# Reading an antibody interface with transmembrane protein 256

The target is transmembrane protein 256: MASSGSRAAGSLFLRLAGLSGASAVGLGAYGTHVLKPKAGIEHEKQVFDSANKYQFLHTLALLAVPLTKRPMLVGSLMVSGMTLFCVPCYYYAMTSDPALVPVAPYGGTILIVAWAAMAL

The starting design was an antibody Fv: VH: EVQLVESGGGLVQPGGSLRLSCAASGFTYDNFNSHWVRQAPGKGLEWVAYINTFYGTISYADSVKGRFTISADTSKNTAYLQMNSLRAEDTAVYYCARDKVFYLPFLDKPFTWGMQYWGQGTLVTVSS VL: DIQMTQSPSSLSASVGDRVTITCRASQSIGNRLAWYQQKPGKAPKLLIYSATSLASGVPSRFSGSRSGTDFTLTISSLQPEDFATYYCQQYYSDPRTFGQGTKVEIK

Co-folded model of the target and the binder:
């Protein structure tokens, strides 16, 4: 039987998934209509598409967080990992400045841990 | 403190050979493009070649292809430029320089920052 | 090969002047452009990377901009230490290429 804290955690991550999913759709439209027509930024486009894909995939993973044994742990790791991976990639894709890109592997590592935590 | 130090410059006859070295120290990161950039007296900068210190990828300017060979010894943190069949127009100050290279998983093209690190230069004079 | 054309070849300016140097690429290079400063007898120094991003330790009076294949380096208020030669360089494709340089001299 879910506790009040576990039920509240599940609701939080469902709401965060809703916000993330809506923004991922908006960002996808930006990528298609603003970035795709531009010349000379093929690497930026690839990085944008990868960030958008990861955002969608882990947005969907957040929907499953309420079903896990430790939803606060799994959900917090998913959100943190998504942020640390996607935000540096989007920043590069929009500015061509790679300054934040070295942060992204830490985000990826957190996401690996989040998926593993889901299995426990 | 990060440092690049060129050596091996000097006077050489046309048709001769010379090997330049670029010794790197103080770097904790290990993936760079190591470049050679030259500057003839009173002239602008000319890119010559690079080697990637991690993957070994090599590229040359057309003016030096077939005559110059770039290489690296990662155990010594040193890049080399072997210059053969030297001509008078190869007379220049030769700089080594590095730009940082970074890869993300799932992407096959790297991120780069421009050449942040430069040596002091070594003079090569090709003259009879 | 991508040619980089700088203008002007030289200019004279006074301390405090706003200085603008232009670099044009022969084809689209996105934001893969760097600006270097070189003083006589010294190695070049990176000022700007990714067309607009200020390198570490470079004063904020330096800025870069892009419009299509036209790139601009601006020095908002010229200082005595800024009298040097400036080079643009594309790193979009091999072979890497520099502009011919712009010498900024004391008026």
């Amino acid at each position: 039987m879910a506790s009040s804290g576990s039920r509240a955690a599940g609701s939080l991550f469902l709401r965060l998934a809703g916000l993330s999913g809506a923004s991922a759709v908006g960002l996808g439209a930006y990528g298609t209509h603003v970035l795709k027509p531009k010349a000379g930024i093929e690497h930026e486009k690839q990085v944008f598409d990868s960030a958008n894909k990861y955002q969608f995939l882990h947005t969907l993973a957040l929907l499953a967080v309420p079903l896990t044994k430790r939803p606060m742990l799994v959900g917090s790791l998913m959100v943190s990992g998504m942020t640390l991976f996607c935000v540096p990639c989007y920043y590069y894709a929009m500015t061509s400045d790679p300054a934040l890109v070295p942060v992204a592997p830490y985000g990826g590592t957190i996401l690996i841990v989040a998926w593993a935590a889901m299995a426990l | 403190e990060v440092q690049l130090v060129e050596s091996g410059g000097g006077l050489v006859q046309p048709g001769g050979s010379l090997r330049l070295s670029c010794a790197a120290s103080g770097f904790t990161y290990d993936n760079f493009n190591s470049h050679w950039v030259r500057q003839a007296p009173g002239k602008g900068l000319e890119w010559v070649a690079y080697i990637n210190t991690f993957y070994g990828t090599i590229s040359y300017a057309d003016s030096v292809k077939g005559r110059f060979t770039i290489s690296a010894d990662t155990s010594k943190n040193t890049a080399y430029l072997q210059m053969n069949s030297l001509r008078a127009e190869d007379t220049a100050v030769y700089y080594c320089a590095r730009d940082k290279v970074f890869y993300l998983p799932f992407l096959d093209k790297p991120f780069t920052w421009g050449m942040q690190y430069w040596g002091q230069g070594t003079l090569v004079t090709v003259s009879s | 090969d991508i040619q980089m054309t700088q203008s002007p070849s030289s200019l004279s300016a006074s301390v405090g002047d706003r200085v603008t140097i232009t670099c044009r690429a022969s084809q689209s290079i996105g934001n893969r452009l760097a600006w270097y400063q070189q003083k006589p007898g010294k190695a070049p120094k990176l000022l700007i990377y990714s067309a607009t991003s200020l390198a570490s330790g470079v004063p904020s009076r330096f800025s870069g901009s892009r419009s299509g294949t036209d790139f601009t380096l601006t020095i908002s208020s010229l200082q005595p230490e800024d009298f040097a030669t400036y080079y643009c360089q594309q790193y979009y494709s091999d072979p890497r290429t520099f502009g011919q340089g712009t010498k900024v001299e004391i008026k």

The starting site combined a largely nonpolar helical surface, including the target's Val47, Val101, Pro102 and Pro105, with polar residues such as its His43, Glu44, Ser96 and Asp97. The heavy-chain CDR-H3 loop covered the nonpolar part, while the light chain made mostly polar contacts.

All structures here are models, and every verdict comes from prediction rather than measured affinity. Antibody numbering runs sequentially along each chain.

## Mutant 1

Light-chain Gly30Leu and Arg32Gly came first. Gly30 grazed the target's Ala39–Ile41 loop, while Arg32 formed a salt bridge with target Glu44 and a hydrogen bond with target Tyr92.

The calculation strongly disfavored the pair, and no reliable pose emerged. Glycine cannot replace arginine's polar contacts, and leucine may have crowded the loop, but the two effects could not be separated.

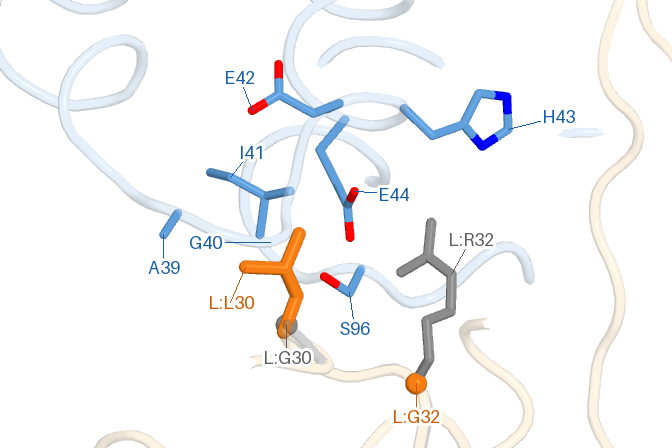
Light-chain Gly30Leu and Arg32Gly overlaid on the earlier pose near target Ala39–Glu44 and Ser96, with old side chains gray, new ones orange and target residues blue. Throughout, dashed lines are the polar contacts of just the one model drawn; only those that persist from model to model count as bonds in the text.

## Mutant 2

Heavy-chain Phe111Leu was combined with light-chain Tyr49Asn and Ser50Gly. Phe111 lay against the target's His43, Val47, Tyr92, Pro98 and Val101. Tyr49 hydrogen-bonded to target Asp97 and rested on Pro98, and Ser50 bonded to the target's Ser96 backbone.

This mutant was heavily disfavored, with no dependable placement on the target. Shrinking these side chains together probably removed too much of the interface's center.

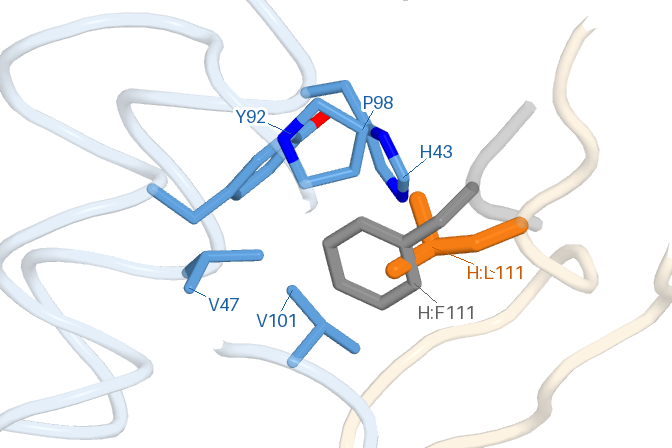
Heavy-chain Phe111Leu with target His43, Val47, Tyr92, Pro98 and Val101.

## Mutant 3

Next came heavy-chain Val101Thr, Leu107Ile and Lys109Glu. Val101 had no stable target contact, and Leu107 only brushed the helix spanning target His43 to Ser50. Lys109 leaned on target His43 and bonded to it through its own backbone.

The calculation favored this mutant, making it the current lead. Ile107 packed against the target's His43, Gln46 and Val47, Glu109 kept the backbone bond but lost the packing, and Thr101 stayed out of contact. Branched isoleucine may have fitted the helix better, though no mutation was tested alone.

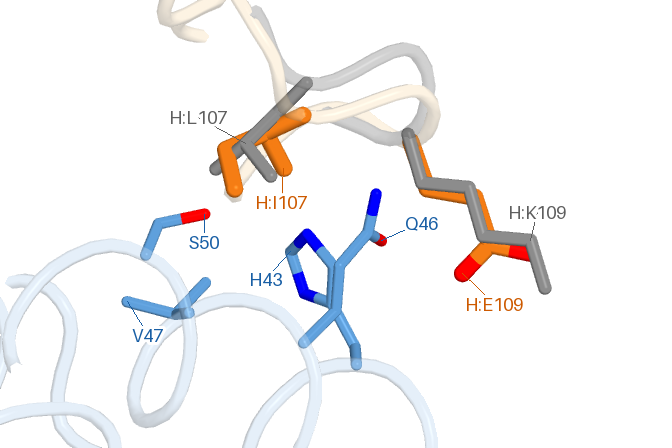
Heavy-chain Leu107Ile and Lys109Glu with target His43, Gln46, Val47 and Ser50.

## Mutant 4

Light-chain Tyr49Gly and Tyr92Phe changed two tyrosines. Tyr49 engaged the target's Asp97 and Pro98, while light-chain Tyr92 touched target Gly40 and hydrogen-bonded to Glu42.

The result was strongly disfavored. Neither replacement held a stable contact, and heavy-chain Phe111 lost target Pro98. Both mutations removed a hydroxyl bonded to an acidic residue, a plausible cost, and glycine also gave up the ring.

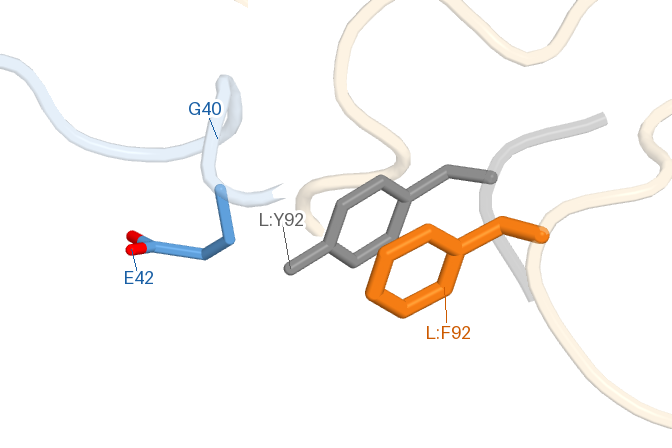
Light-chain Tyr92Phe with target Gly40 and Glu42.

## Mutant 5

Heavy-chain Asp30Ile and Pro110Tyr were joined by light-chain Asp94Asn. Neither aspartate had a steady target contact, and Pro110 just reached target His43.

The calculation was essentially indifferent, so the current lead stayed. Tyr110 bonded to target His43 through its backbone, and heavy-chain Phe106 gained contacts with the target's Tyr54, Pro105 and Gly108. Losses at heavy-chain Leu104 and Ile107 may have offset those gains.

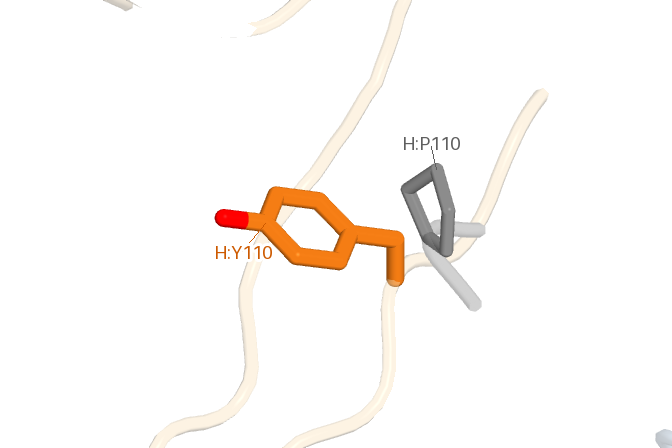
Heavy-chain Pro110Tyr, with no target residue near enough to draw.

## Mutant 6

Three tyrosines were introduced: heavy-chain Phe102Tyr and Phe106Tyr, and light-chain Ser53Tyr. Phe102 covered the target's Val101, Pro102 and Pro105, Phe106 touched target Tyr54, and Ser53 hydrogen-bonded to target Asp97.

This combination was disfavored. Tyr102 kept only target Pro102, and light-chain Arg32 lost its salt bridge. Those losses apparently outweighed new hydrogen bonds, including Tyr106 to target Ser50 and Tyr53 to the target's Thr95 backbone. A hydroxyl may suit the valine and proline patch poorly.

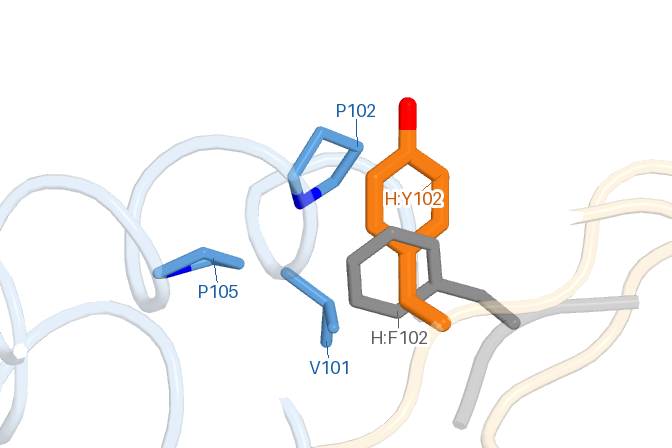
Heavy-chain Phe102Tyr with target Val101, Pro102 and Pro105.

## Mutant 7

Heavy-chain Pro110Tyr and light-chain Asp94Asn returned, now with heavy-chain Phe54Leu. Of the old residues, only Pro110 touched the target, faintly, at His43.

Favored by the calculation, this mutant became the current lead. The new side chains made little or no contact, but heavy-chain Phe106 gained a backbone bond to target Tyr54 and packing on Pro105 and Gly108. Heavy-chain Ile107 left target His43 and Gln46, suggesting that the loop had resettled. Mutant 5 shifted similarly, so the contacts do not explain the different outcomes.

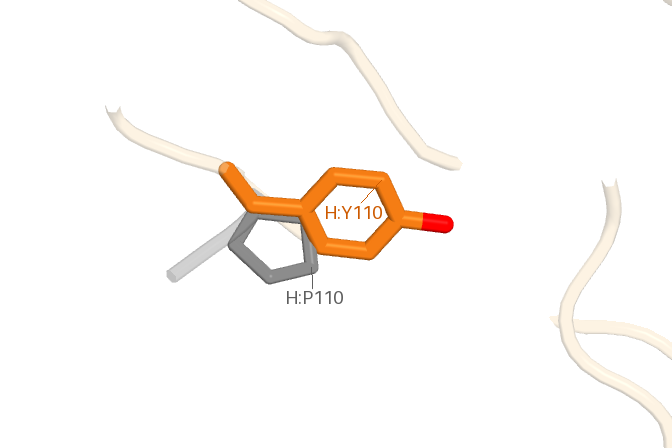
Heavy-chain Pro110Tyr, with no target residue within drawing range.

## Mutant 8

Heavy-chain Leu104Asn and Tyr110Leu accompanied light-chain Tyr92Phe. Leu104 sat against the target's Phe85, Ala104 and Pro105, Tyr110 skimmed target His43, and light-chain Tyr92 contacted target Gly40 and Glu42.

The calculation disfavored the set. Asn104 only grazed its patch, as might be expected of a polar amide among nonpolar neighbors. Leu110 remained marginal, and Phe92 kept target Gly40 but could not hydrogen-bond to Glu42.

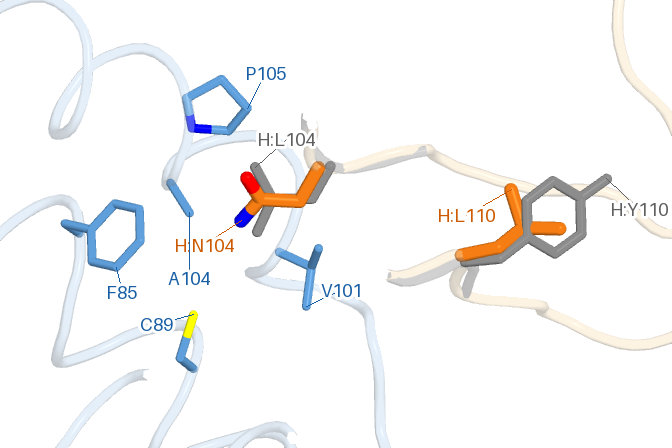
Heavy-chain Leu104Asn and Tyr110Leu with target Phe85, Cys89, Val101, Ala104 and Pro105.

## Mutant 9

Heavy-chain Glu109Asp was tried with light-chain Ile29Pro and Asn31Leu. Glu109 hydrogen-bonded to target His43 and packed against Val47. Ile29 lightly touched target Gly40, and Asn31 bonded to target Ser96.

These mutations were disfavored. Asp109 held target His43 but lost Val47, probably through its shorter reach, and heavy-chain Ile107 lost target Phe85. Leu31 still touched target Ser96 but had no side-chain group to bond with it, while Pro29 remained peripheral.

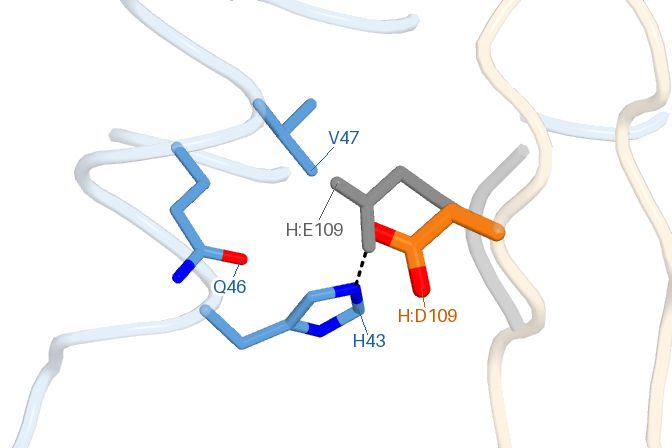
Heavy-chain Glu109Asp with target His43, Gln46 and Val47.

## Mutant 10

Heavy-chain Phe102Pro altered the ring covering the target's Val101, Pro102 and Pro105. Light-chain Arg32His altered the partner of target Glu44 and Tyr92.

The calculation came out strongly against this mutant. The new proline touched only target Val101, and His32 made no lasting contact. Histidine is shorter than arginine and usually neutral, which likely cost the salt bridge, while proline offered much less surface than phenylalanine.

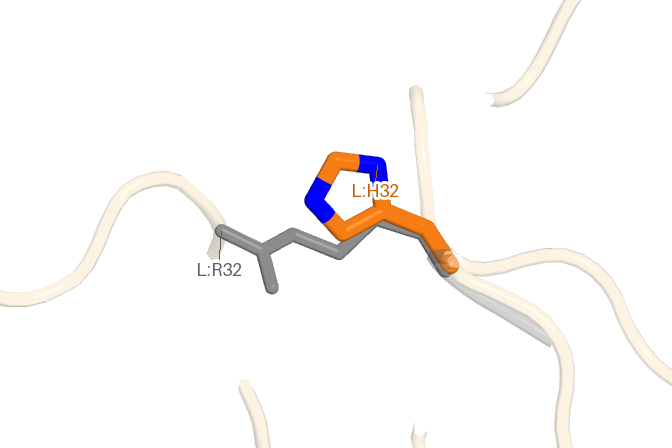
Light-chain Arg32His, with the old binder overlaid on the new pose and no target residue near enough to draw.

## Mutant 11

Asp30Ser, Leu54Lys and Phe102Ile all fell in the heavy chain. Only Phe102 had steady contacts, with the target's Val101, Pro102 and Pro105.

The trio was sharply disfavored. Ser30 and Lys54 stayed out of contact, Ile102 missed target Pro105, and heavy-chain Phe111 and Trp113 each lost some packing. Hydrophobicity alone may be insufficient at position 102, where a flat ring spanned the patch more fully.

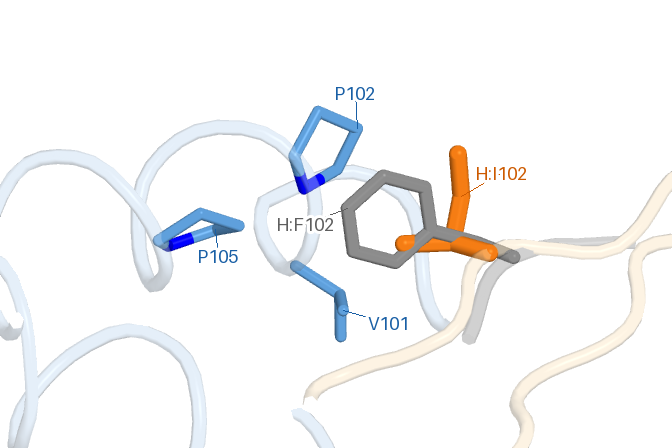
Heavy-chain Phe102Ile with target Val101, Pro102 and Pro105.

## Mutant 12

Heavy-chain Leu104Ile was paired with Glu109Leu. Leu104 contacted the target's Phe85, Ala104 and Pro105, and Glu109 its His43 and Val47.

Here the calculation was strongly unfavorable. Ile104 lay on target Val101 and Pro105 instead, and Leu109 touched target Gln46 and Val47 without bonding to His43. Heavy-chain Phe106 also lost target Phe85. Altered branching at 104 and lost polarity at 109 could each have unsettled the loop.

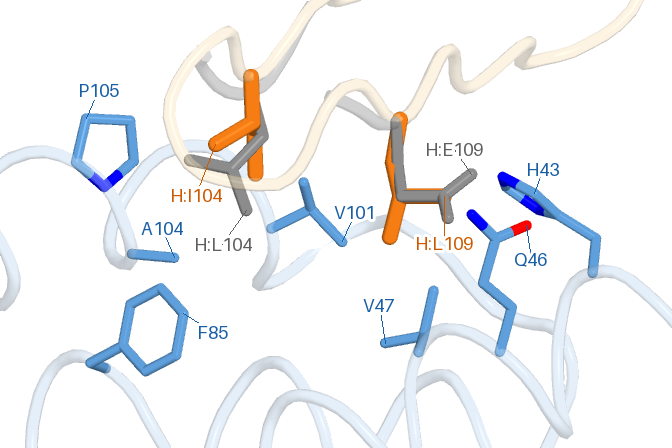
Heavy-chain Leu104Ile and Glu109Leu with target His43, Val47, Phe85, Ala104 and Pro105.

## Mutant 13

Heavy-chain Glu109Ser came with light-chain Arg32Glu and Tyr92Lys. The old residues had hydrogen bonds or salt bridges to the target's His43, Glu44 and Glu42, respectively.

The calculation disfavored the change. Ser109 kept the bond to target His43 but lost Val47, and neither light-chain replacement held a contact. Glu32 may have been repelled by target Glu44, and Lys92 found no stable pairing with target Glu42 despite its opposite charge.

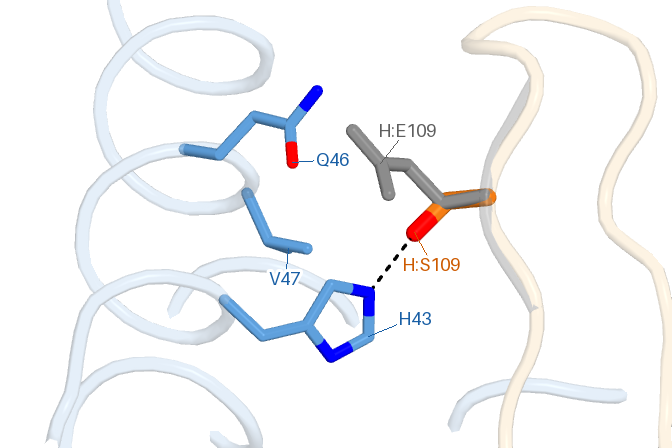
Heavy-chain Glu109Ser with target His43, Gln46 and Val47.

## Mutant 14

Heavy-chain Leu104Met and Ile107Ser were combined with light-chain Asn31Tyr. Leu104 and Ile107 flanked target Phe85, with Ile107 also touching target Val47 and Ser50. Asn31 bonded to target Ser96.

This mutant was disfavored by a wide margin. Met104 retained only target Pro105, Ser107 lost contact, and heavy-chain Phe106 lost its hold on target Tyr54, Pro105 and Gly108. Tyr31 touched target Ile41 and Ser96 without a hydrogen bond. The loop's hydrophobic residues seemed to depend on one another.

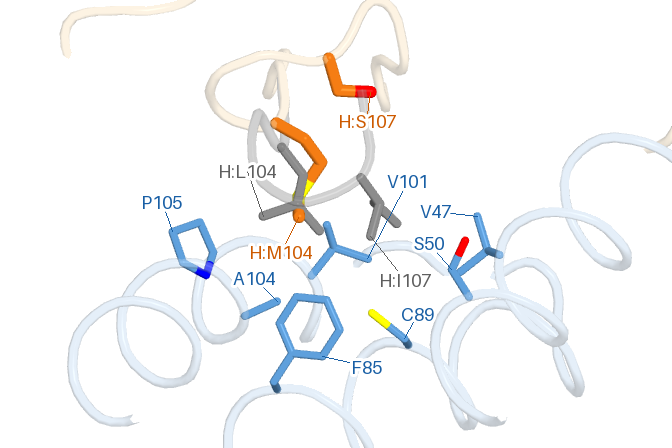
Heavy-chain Leu104Met and Ile107Ser with target Val47, Ser50, Phe85, Ala104 and Pro105.

## Mutant 15

Heavy-chain Tyr55Lys, in CDR-H2, and Gln116Ala, in CDR-H3, replaced residues without stable target contacts.

The pair was favored by the calculation and became the current lead. Neither new residue engaged the target, so any benefit was presumably indirect; the contacts offer no explanation.

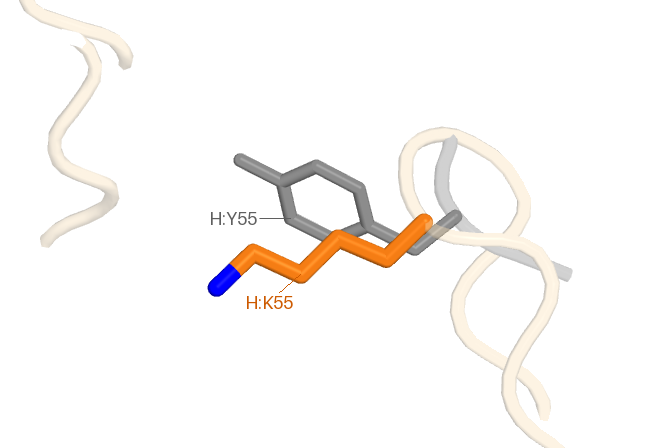
Heavy-chain Tyr55Lys, with no target residue close enough to show.

## Mutant 16

Heavy-chain Glu109Asp reappeared, with light-chain Ser28Asn. Glu109 engaged target His43 and Val47, and Ser28 bonded to the target's Ala39 backbone.

The calculation favored the current lead over this mutant. Asn28 touched target Ala39 without the bond. Asp109 again kept target His43 but lost Val47, and heavy-chain Leu104 and Ile107 both lost target Phe85. The echo of mutant 9 suggests that glutamate's length helped seat the loop.

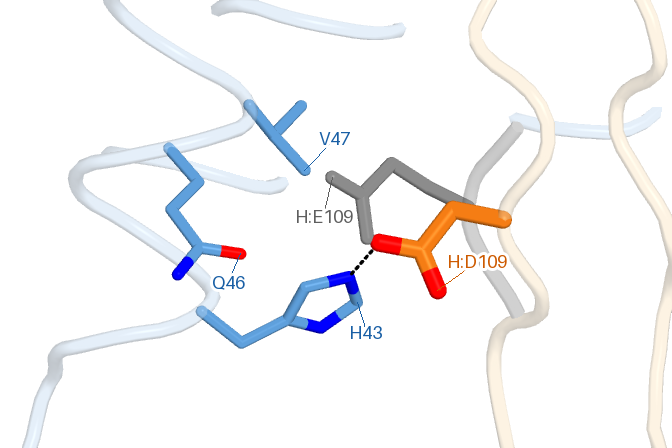
Heavy-chain Glu109Asp beside target His43, Gln46 and Val47.

## Mutant 17

Light-chain Ile29Ala and Ser50Asn changed a residue grazing target Gly40 and another nestled against target Ser96, bonded to its backbone.

The pair was disfavored. Ala29 lost contact, and Asn50 kept the bond without the packing. Light-chain Ser28 lost its bond to target Ala39, and light-chain Tyr49 and Ser53 loosened from target Asp97. Each mutation may have displaced its neighbors.

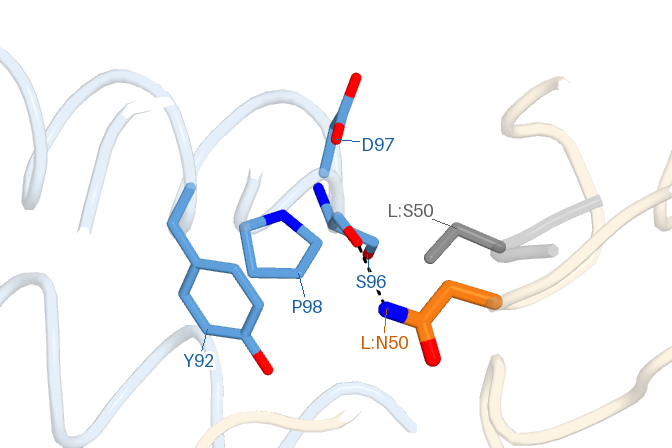
Light-chain Ser50Asn with target Tyr92, Ser96, Asp97 and Pro98.

## What this target wants

Mutant 15 was the best design overall, strongly favored over the start and with a confidently predicted interface. It carried heavy-chain Phe54Leu, Tyr55Lys, Val101Thr, Leu107Ile, Lys109Glu, Pro110Tyr and Gln116Ala, plus light-chain Asp94Asn.

Its sequence was: VH: EVQLVESGGGLVQPGGSLRLSCAASGFTYDNFNSHWVRQAPGKGLEWVAYINTLKGTISYADSVKGRFTISADTSKNTAYLQMNSLRAEDTAVYYCARDKTFYLPFIDEYFTWGMAYWGQGTLVTVSS VL: DIQMTQSPSSLSASVGDRVTITCRASQSIGNRLAWYQQKPGKAPKLLIYSATSLASGVPSRFSGSRSGTDFTLTISSLQPEDFATYYCQQYYSNPRTFGQGTKVEIK

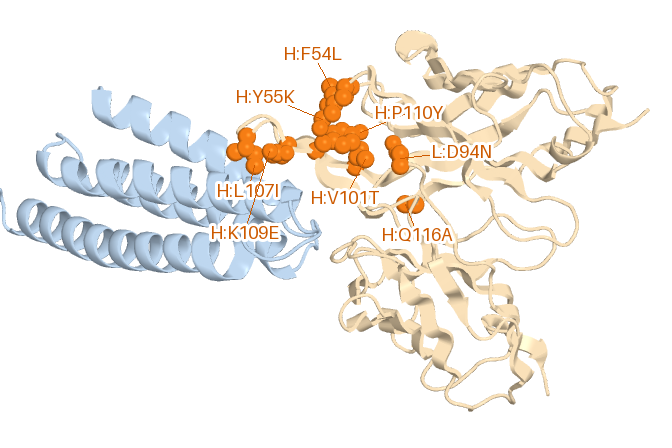
The final complex, with the target pale blue, the binder pale orange and side chains that differ from the start as orange spheres.

Because mutations came in groups, preferences at single positions are inferences. On the heavy chain, the predictions favor a hydrophobic CDR-H3 with specific shapes: Phe102 over the target's Val101, Pro102 and Pro105, and Leu104, Phe106 and Ile107 around target Phe85. Aromatic Phe111 and Trp113 cover target Pro98 and nearby residues, while Glu109 is both polar enough for target His43 and long enough for Val47.

On the light chain, they favor precise polar partners: positively charged Arg32 for target Glu44, Tyr92 for target Glu42, and Tyr49 and Ser53 for target Asp97. Compact Asn31 and Ser50 bond to target Ser96, and Ser28 to the target's Ala39 backbone.

The predictions argue against shrinking the contacting aromatics, putting polar side chains at heavy-chain 104 or 107, shortening heavy-chain Glu109, or stripping the light chain of its salt bridge and hydrogen bonds.